Changing a nanobody against a heavy metal-binding domain-containing protein

The target is a heavy metal-binding domain-containing protein from a marine sediment metagenome.

Target sequence: MADVLICTGDLKQDYEPIDIVFAVQVIRSHFFRSGGRETLNFLPEVNKKLKKAAKSKGCDAVIWIDYDFARNPNVQIITAYGTGVKFKK

Starting nanobody, numbered sequentially along the chain: QVQLVESGGGLVQAGGSLKVSCAASGRSFTTRYMAWFRQAPGKEREFVSGINKRGYTAYADSVKGRFTISRDNTKNTVSLQMDSLKPEDTAVYYCAAPVRIYGSSGNIITKTYWGQGTQVTVSS

Predicted complex (target, then binder):
């Protein structure tokens, strides 16, 4: 199974958009109380989850990805979302 | 808690036009992606169009050039202008968005919220 491409923009390949794809990373308070730099250390993890979610939906790529950052007293949250696409052949 | 409400469906002749709209409401609504799906009788729900928080759009091939998605960020509404309608476009149209839910146990999940749908019927 080929690795899923993820991109904050578009792709030049021909594709069919097929679904919404999203993933969430929850970060415990221990990791973020020193100012939030630990939050960015989890970007690779949320991207990995996004690729896995896209794979499970049959996507070859996720385009126009955006991230949303949220917080409550105990956790910080990164949500990644975009359009899942399947390449045409 | 979060509500997505579609409106604007109806009956239209082939070649005609129709605009469906989706209003999103609810506390702590934070999603930045909204999309339209459709489901014809006996078929699986399929992606029609989506728009991200920056306004970039995607369209299924079957609707490209005929449908236009737009969003009013100040009203949390998404619309789908459907031109050159074909009988094959007959379906229930759903708006959808990923929404973050905060549980009482401290759990945080994101799931796709769906509207109740609006019927679009295109007569030949």
């Amino acid at each position: 199974m080929a690795d899923v491409l993820i991109c904050t923009g578009d792709l030049k390949q021909d594709y069919e958009p097929i679904d919404i794809v999203f993933a969430v990373q929850v970060i415990r308070s221990h990791f973020f109380r020193s100012g939030g730099r630990e939050t960015l250390n989890f970007l690779p993890e949320v991207n990995k989850k996004l690729k896995k979610a896209a794979k499970s939906k049959g996507c070859d790529a996720v385009i126009w990805i955006d991230y949303d950052f949220a917080r409550n007293p105990n956790v910080q949250i990164i949500t990644a979302y975009g359009t899942g696409v399947k390449f045409k052949k | 808690q979060v509500q997505l409400v579609e409106s604007g469906g109806g009956l239209v002749q082939a070649g005609g036009s129709l605009k469906v709209s989706c209003a999103a409401s609810g506390r702590s609504f934070t999603t930045r992606y909204m999309a339209w799906f459709r489901q014809a009788p006996g078929k699986e729900r399929e992606f029609v169009s989506g728009i991200n928080k920056r306004g970039y759009t995607a369209y299924a091939d079957s609707v490209k050039g005929r449908f236009t998605i737009s969003r009013d960020n100040t009203k949390n509404t998404v619309s789908l202008q459907m031109d050159s309608l074909k009988p094959e476009d007959t379906a229930v149209y759903y708006c959808a968005a990923p929404v973050r839910i905060y549980g009482s146990s401290g759990n945080i999940i994101t799931k796709t919220y769906w509207g109740q749908g609006t019927q679009v019927t295109v007569s030949s």

All structures and outcomes here are computed predictions, with no experiment to confirm them.

Is predicted binding lower or higher after N52P and Y56M in the binder's CDR2? Lower. N52 hydrogen-bonds to target D66 and the backbone of target W64, whereas proline has no hydrogen to donate and makes no lasting contact. M56 rests against W64 as the tyrosine does, but binder K53 and R54 lose contacts. The proline is the likelier cause, although the changes are not separated. The starting design remains the parent, the best design so far, on which the next trial is built.

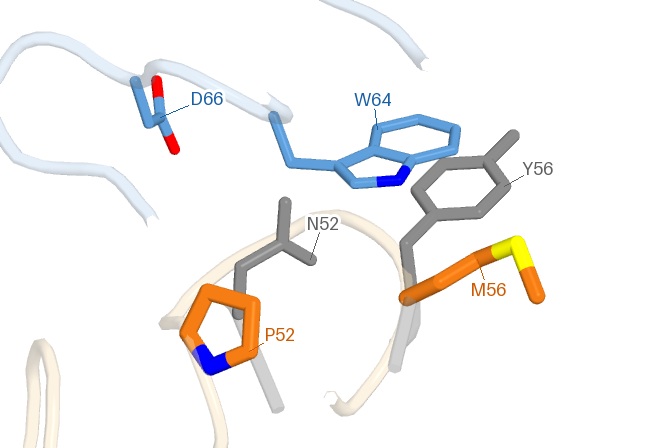
N52P and Y56M beside target W64 and D66, with old side chains in gray, new ones in orange and target residues in blue. Here and below, any dashes link polar atoms that lie close in one sampled model; the text goes by what most predictions agree on, which may be fewer bonds.

Is N52W an upgrade over the parent for binding? No, it is predicted to be a large downgrade. The binder cannot be placed reliably on the target, so the tryptophan's contacts are unknown. A bulky ring probably cannot fit where the small amide of asparagine hydrogen-bonds to target D66 and the W64 backbone. The parent keeps N52.

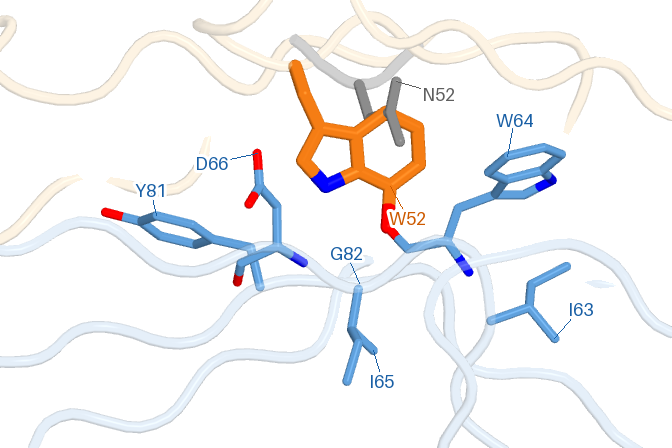
N52W with target I63, W64, I65, D66, Y81 and G82.

Would Y56R hurt how this binder sticks to the target? No, it is actually expected to help. Both side chains lie against target W64, and the only other difference is that binder R54 loses its hydrogen bond to the backbone of target I65. A positive side chain can interact favorably with a tryptophan ring, but the contacts alone do not explain the gain. Y56R is carried forward.

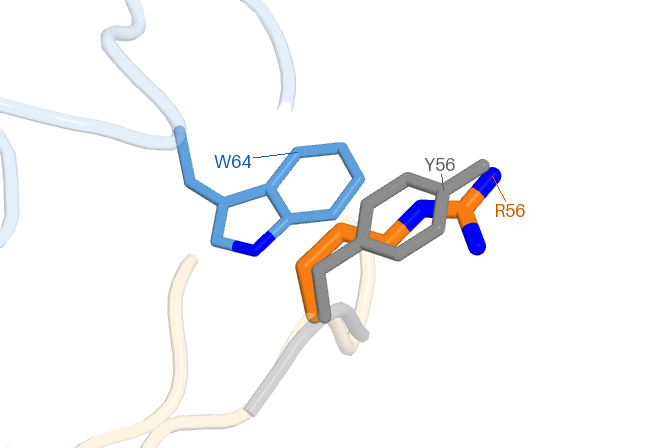
Y56R next to target W64.

Do K53R in CDR2 and I108H in CDR3 undermine what the parent already does well? No, predicted binding keeps pace. K53 touches target D66 and hydrogen-bonds to the backbone of target Y67, while R53 forms a salt bridge with D66 instead. H108 retains the isoleucine's contact with target I77 but not with V26. Binder N52 also loses its bond to D66, and binder Y102 leaves I77. The new salt bridge may offset these losses, and neither change is kept.

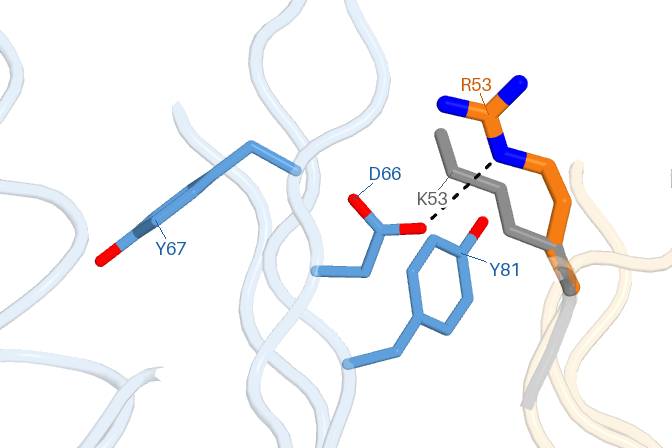
K53R with target D66, Y67 and Y81.

How do R56N in CDR2 and P98V in CDR3 look for binding? Promising: predicted binding improves. N56 still meets target W64, so that contact needs no positive charge. P98 touches target I20 and F22, and V98 only F22. Further along CDR3, binder G106 gains a backbone hydrogen bond to target N72 and binder I108 reaches target R71. In CDR2, N52 and K53 lose their contacts with target D66, and K53 its bond to target Y67. Removing a rigid proline may let CDR3 settle better, but neither change can be credited alone. Both enter the parent.

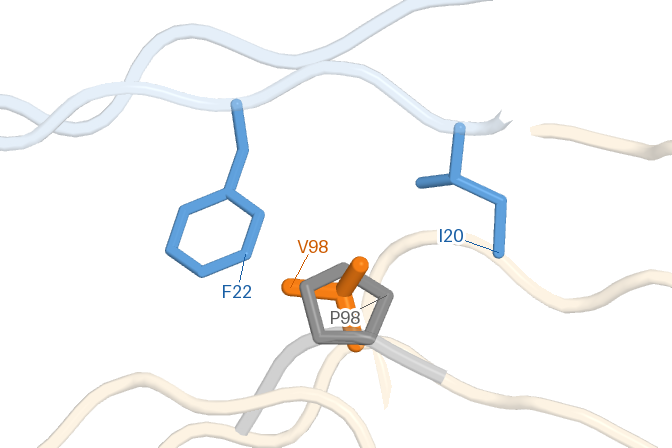
P98V beside target I20 and F22.

Is binding lower or higher after T112V in CDR3? Neither; it is computed to be essentially the same. The threonine only grazes target F22, while the similarly sized, nonpolar valine sits against the ring. The chemistry is a reasonable match, but this added contact seems to count for little, and T112 stays.

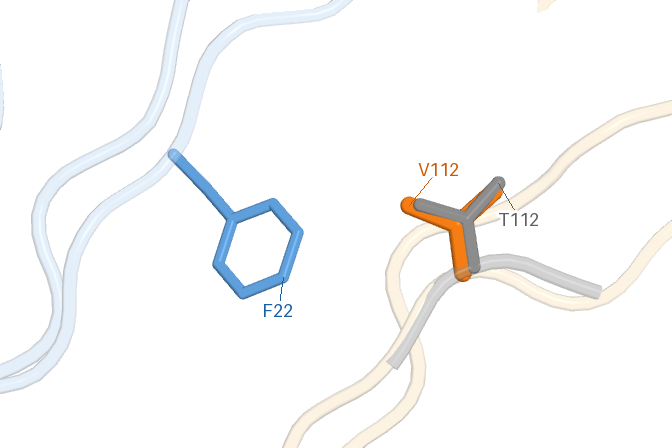
T112V near target F22.

Is R100Y in CDR3 an upgrade over the parent? No, it is a downgrade in predicted binding. R100 forms a salt bridge with target D68 and a hydrogen bond to target T79. Tyrosine touches both and still bonds to T79, but has no charge to pair with D68. Binder K53 picks up a salt bridge to D68 without rescuing the design, which suggests that it matters where the positive charge comes from. R100 is retained.

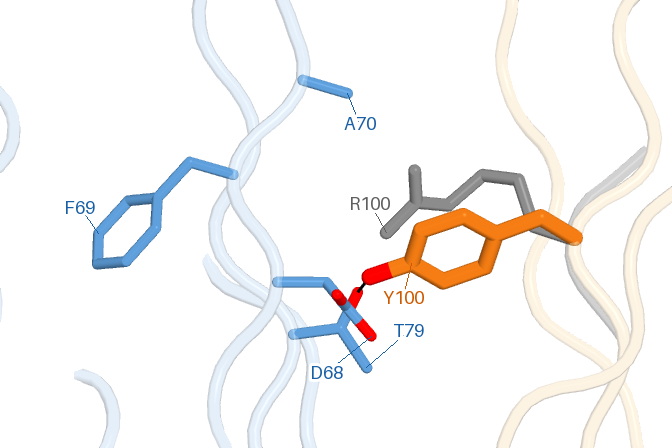
R100Y with target D68, F69, A70 and T79.

Would R32L in CDR1 hurt the binder's hold on the target? No, it is predicted to help. In the parent, R32 lies against target D68 and Y81 and forms a salt bridge with D68. Leucine gives up the bridge, keeps both packing contacts and adds target T79. In CDR3, Y102 gains contact with target A70 and a hydrogen bond to the backbone of target R71, and I108 reaches target V75. With binder R100 already pairing with D68, compact nonpolar packing may be worth more here than another charge. R32L joins the parent.

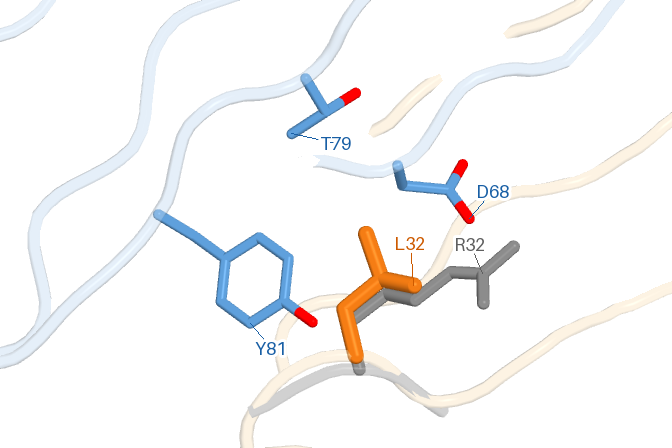
R32L among target D68, T79 and Y81.

Does R54L in CDR2 undermine the parent's binding? No, it keeps pace in the prediction. Leucine remains against target D66 but cannot reproduce the arginine's salt bridge to it. That bridge apparently adds little, perhaps because water competes for the charged groups. The parent is unchanged.

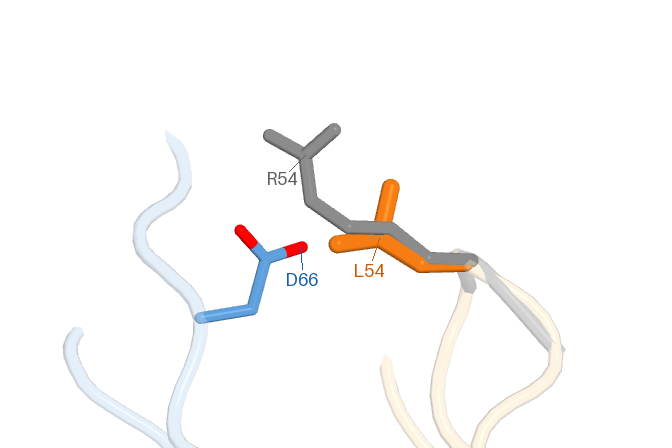
R54L next to target D66.

How do T30I in CDR1 and K111E in CDR3 look for binding? Unremarkable, with predicted binding unchanged. Binder position 30 makes no persistent contact as either residue, and position 111 only brushes target F22 whichever charge it carries. Both seem too peripheral for these changes to register, although binder Y102 loses contact with target A70. Neither is adopted.

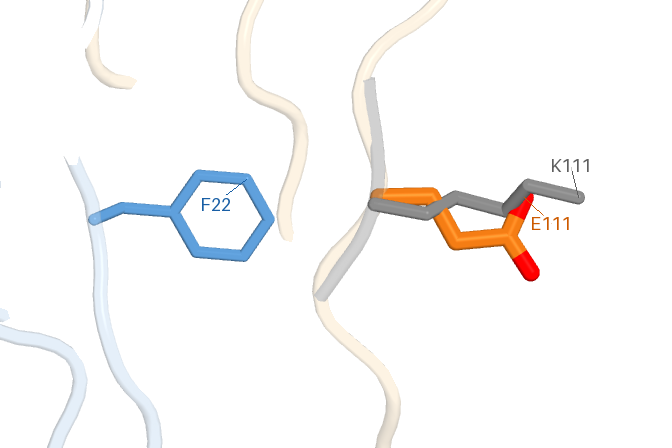
K111E near target F22.

Is predicted binding lower or higher after A35E in CDR1? Lower. The small alanine sits against target I20. Glutamate keeps that contact and even hydrogen-bonds to the I20 backbone, but brings a negative charge close to target D19. Although binder V98 gains contact with I20, binder Y33, F37 and A58 lose their contacts with target G82, I20 and T83, respectively. Repulsion and crowding probably outweigh the new bond, and A35 stays.

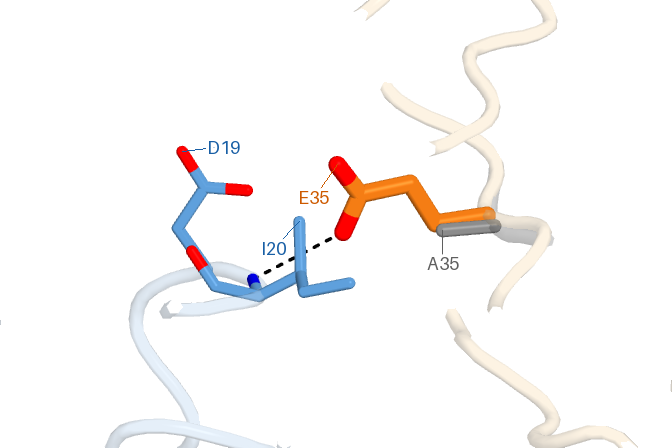
A35E beside target D19 and I20.

Are K53V in CDR2 and T110Y in CDR3 an upgrade over the parent? No, they are a sideways move for predicted binding. Binder position 53 hardly reaches target Y81 before or after. T110 touches target F22, V24 and T79 and hydrogen-bonds to T79. Tyrosine leaves F22, adds target D68 and I77, and moves the hydrogen bond to D68. Binder R100 gains packing with D68, but it and binder Y102 lose target A70, and binder L32 loses T79. The larger ring seems merely to redistribute contacts, and the pair is set aside.

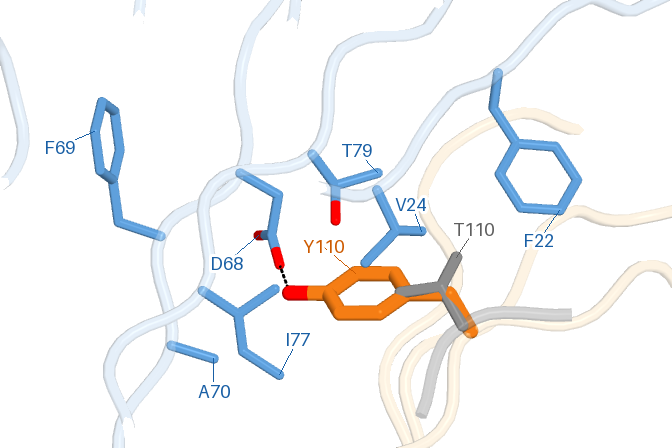
T110Y with target residues including F22, V24, D68, I77 and T79.

Would R54S in CDR2 and I108P in CDR3 hurt how the binder sticks? No, no real effect is predicted. Serine loses the arginine's salt bridge and scarcely reaches target D66. I108 spans target A70, R71, N72, V75 and I77, and proline lets go of N72 and V75. Binder N107 takes up those very partners, hydrogen-bonding to N72 and touching V75, while binder Y102 loses A70. The loop may be compensating through a neighboring residue. The parent stands.

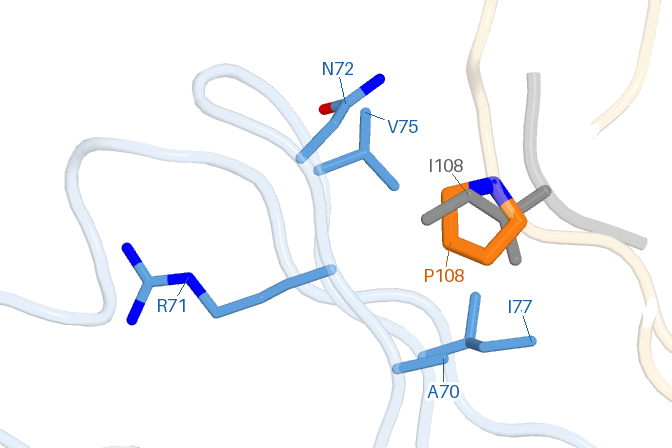
I108P with target A70, R71, N72, V75 and I77.

Does A35G undermine what the parent does well? No, modelled binding holds level. Glycine removes the methyl group that touches target I20 and leaves no stable contact. Taken with A35E, this suggests that avoiding a larger, acidic side chain matters more here than the alanine's own packing. The parent keeps A35.

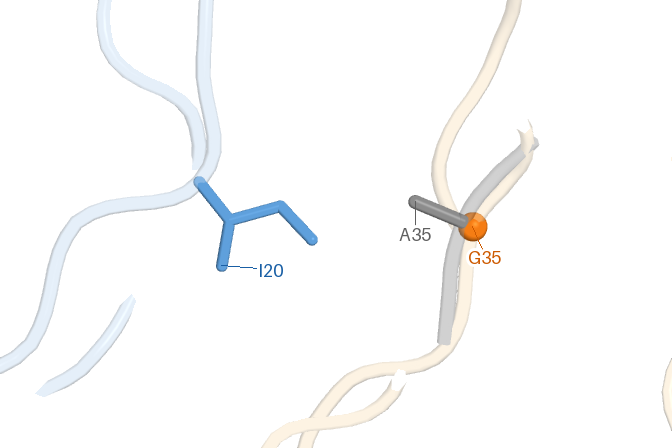
A35G next to target I20.

How do L32K in CDR1 and N52L in CDR2 look for binding? Very poor; predicted binding deteriorates sharply. Lysine restores a salt bridge to target D68 and keeps target Y81 but loses target T79, much like the earlier arginine. L52 lies against target W64, D66 and Y81, yet cannot make the asparagine's hydrogen bond to the W64 backbone. Binder A58 also loses target P17, and binder Y102 loses target A70 and R71. Earlier trials give grounds to suspect both changes, so the blame cannot be divided. Both are dropped.

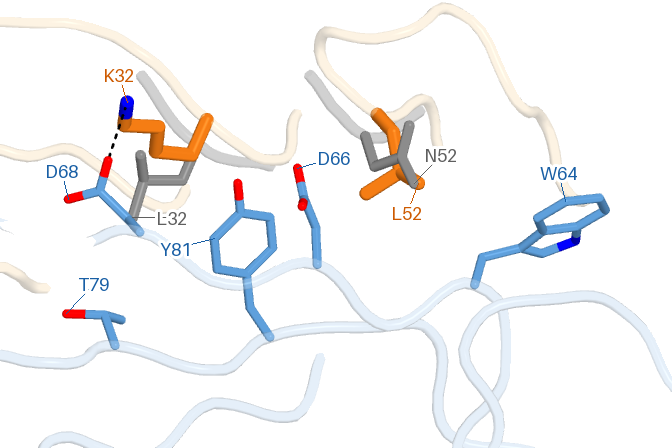
L32K and N52L with target W64, D66, D68, T79 and Y81.

Is binding lower or higher after T57I in CDR2? Neither; the prediction is essentially the same. Threonine and isoleucine each only skim target W64, so the more hydrophobic side chain probably has little to bury itself against. T57 remains.

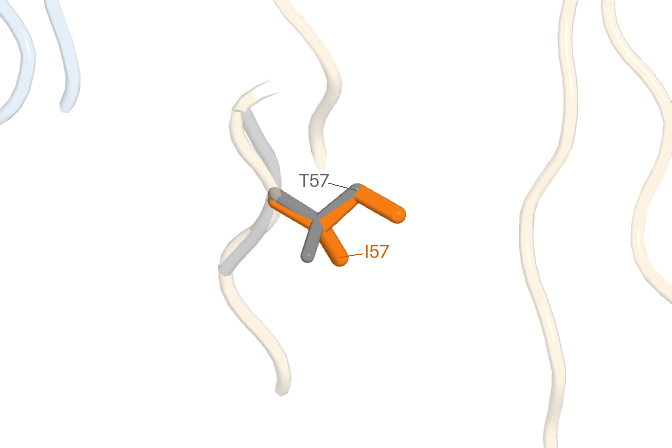
T57I, with no target residue close enough to be drawn.

Is T110Q an upgrade over the parent for binding? No, it is computed to be a sideways move. Glutamine reproduces the threonine's contacts with target F22, V24 and T79, including the hydrogen bond to T79, so it appears to do the same job. Elsewhere, binder F47 and Y102 gain packing with target T83 and R71, while binder D61 and I108 lose it with target E16 and V75. The change is not carried forward.

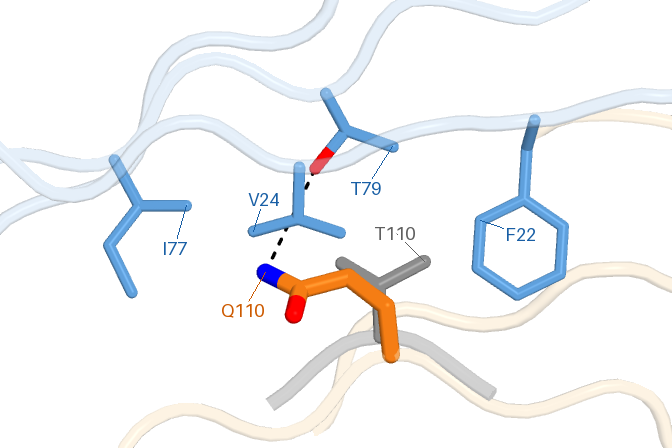
T110Q among target F22, V24, I77 and T79.

Would A58V in CDR2 hurt the binder's grip? No, it is expected to make little difference. Valine keeps the alanine's contacts with target P17 and T83 and adds target I63, and binder F47 also reaches T83. Against that, binder D61 loses its packing and backbone hydrogen bond with target E16, and binder I108 loses target V75. The gains and losses plausibly cancel, and A58 stays.

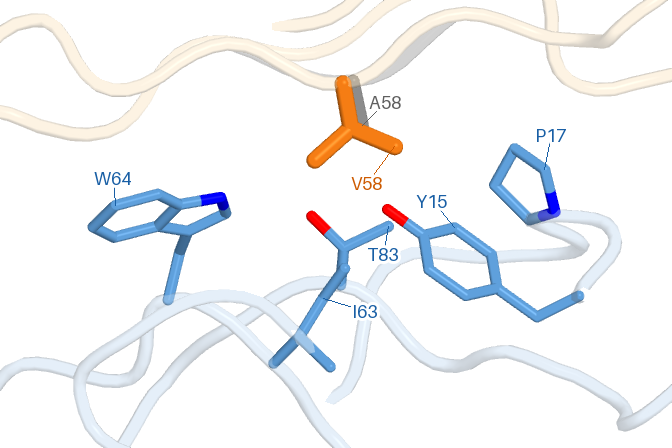
A58V with target Y15, P17, I63, W64 and T83.

Does K111E on its own undermine the parent? No, predicted binding keeps pace. Lysine and glutamate both make only glancing contact with the uncharged target F22, so reversing the charge presumably has little to act on. This agrees with the trial that paired it with T30I, and K111 is retained.

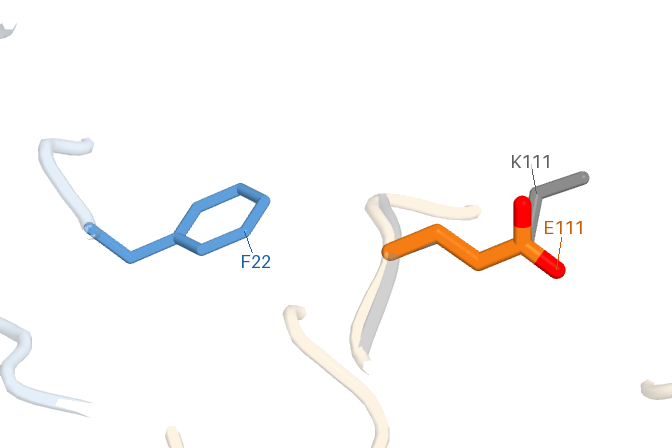
K111E beside target F22.

The best design overall carries R32L, Y56N (by way of arginine) and P98V. It is predicted to bind far better than the starting nanobody, and its interface is modelled with confidence.

Final sequence: QVQLVESGGGLVQAGGSLKVSCAASGRSFTTLYMAWFRQAPGKEREFVSGINKRGNTAYADSVKGRFTISRDNTKNTVSLQMDSLKPEDTAVYYCAAVVRIYGSSGNIITKTYWGQGTQVTVSS

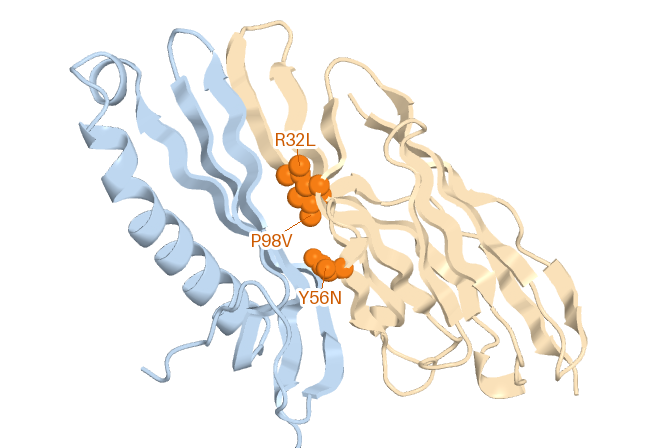
The whole final complex, with the target in pale blue, the binder in pale orange and the side chains that differ from the start as orange spheres.

The predictions favor a binder that covers this target's strands with nonpolar side chains and a few well-placed polar ones. At binder position 32 they favor leucine over arginine, against target D68, T79 and Y81. At 100 they favor arginine over tyrosine, pairing with target D68, and at 52 a small asparagine that bonds to the backbone of target W64. Binder V98 on target F22 and binder N56 on W64 are favored as a pair, with CDR3 residues Y102, G106 and I108 lying along the target from A70 to I77. Binder Y33, F37 and F47 cover target P17 to I20, and binder D61 pairs with target K88, but no trial tests these positions.

The predictions argue against a bulky residue at binder position 52, and every design that replaces its asparagine fares worse. They also argue against removing the charge at 100 or placing an acid at 35, near target D19. Binder positions 30, 53, 54, 57, 58, 108, 110, 111 and 112 tolerate the changes tried, some only tested in pairs, without gain. An extra contact or salt bridge is therefore no assurance of better predicted binding, and its worth seems to depend on where it sits and what it displaces.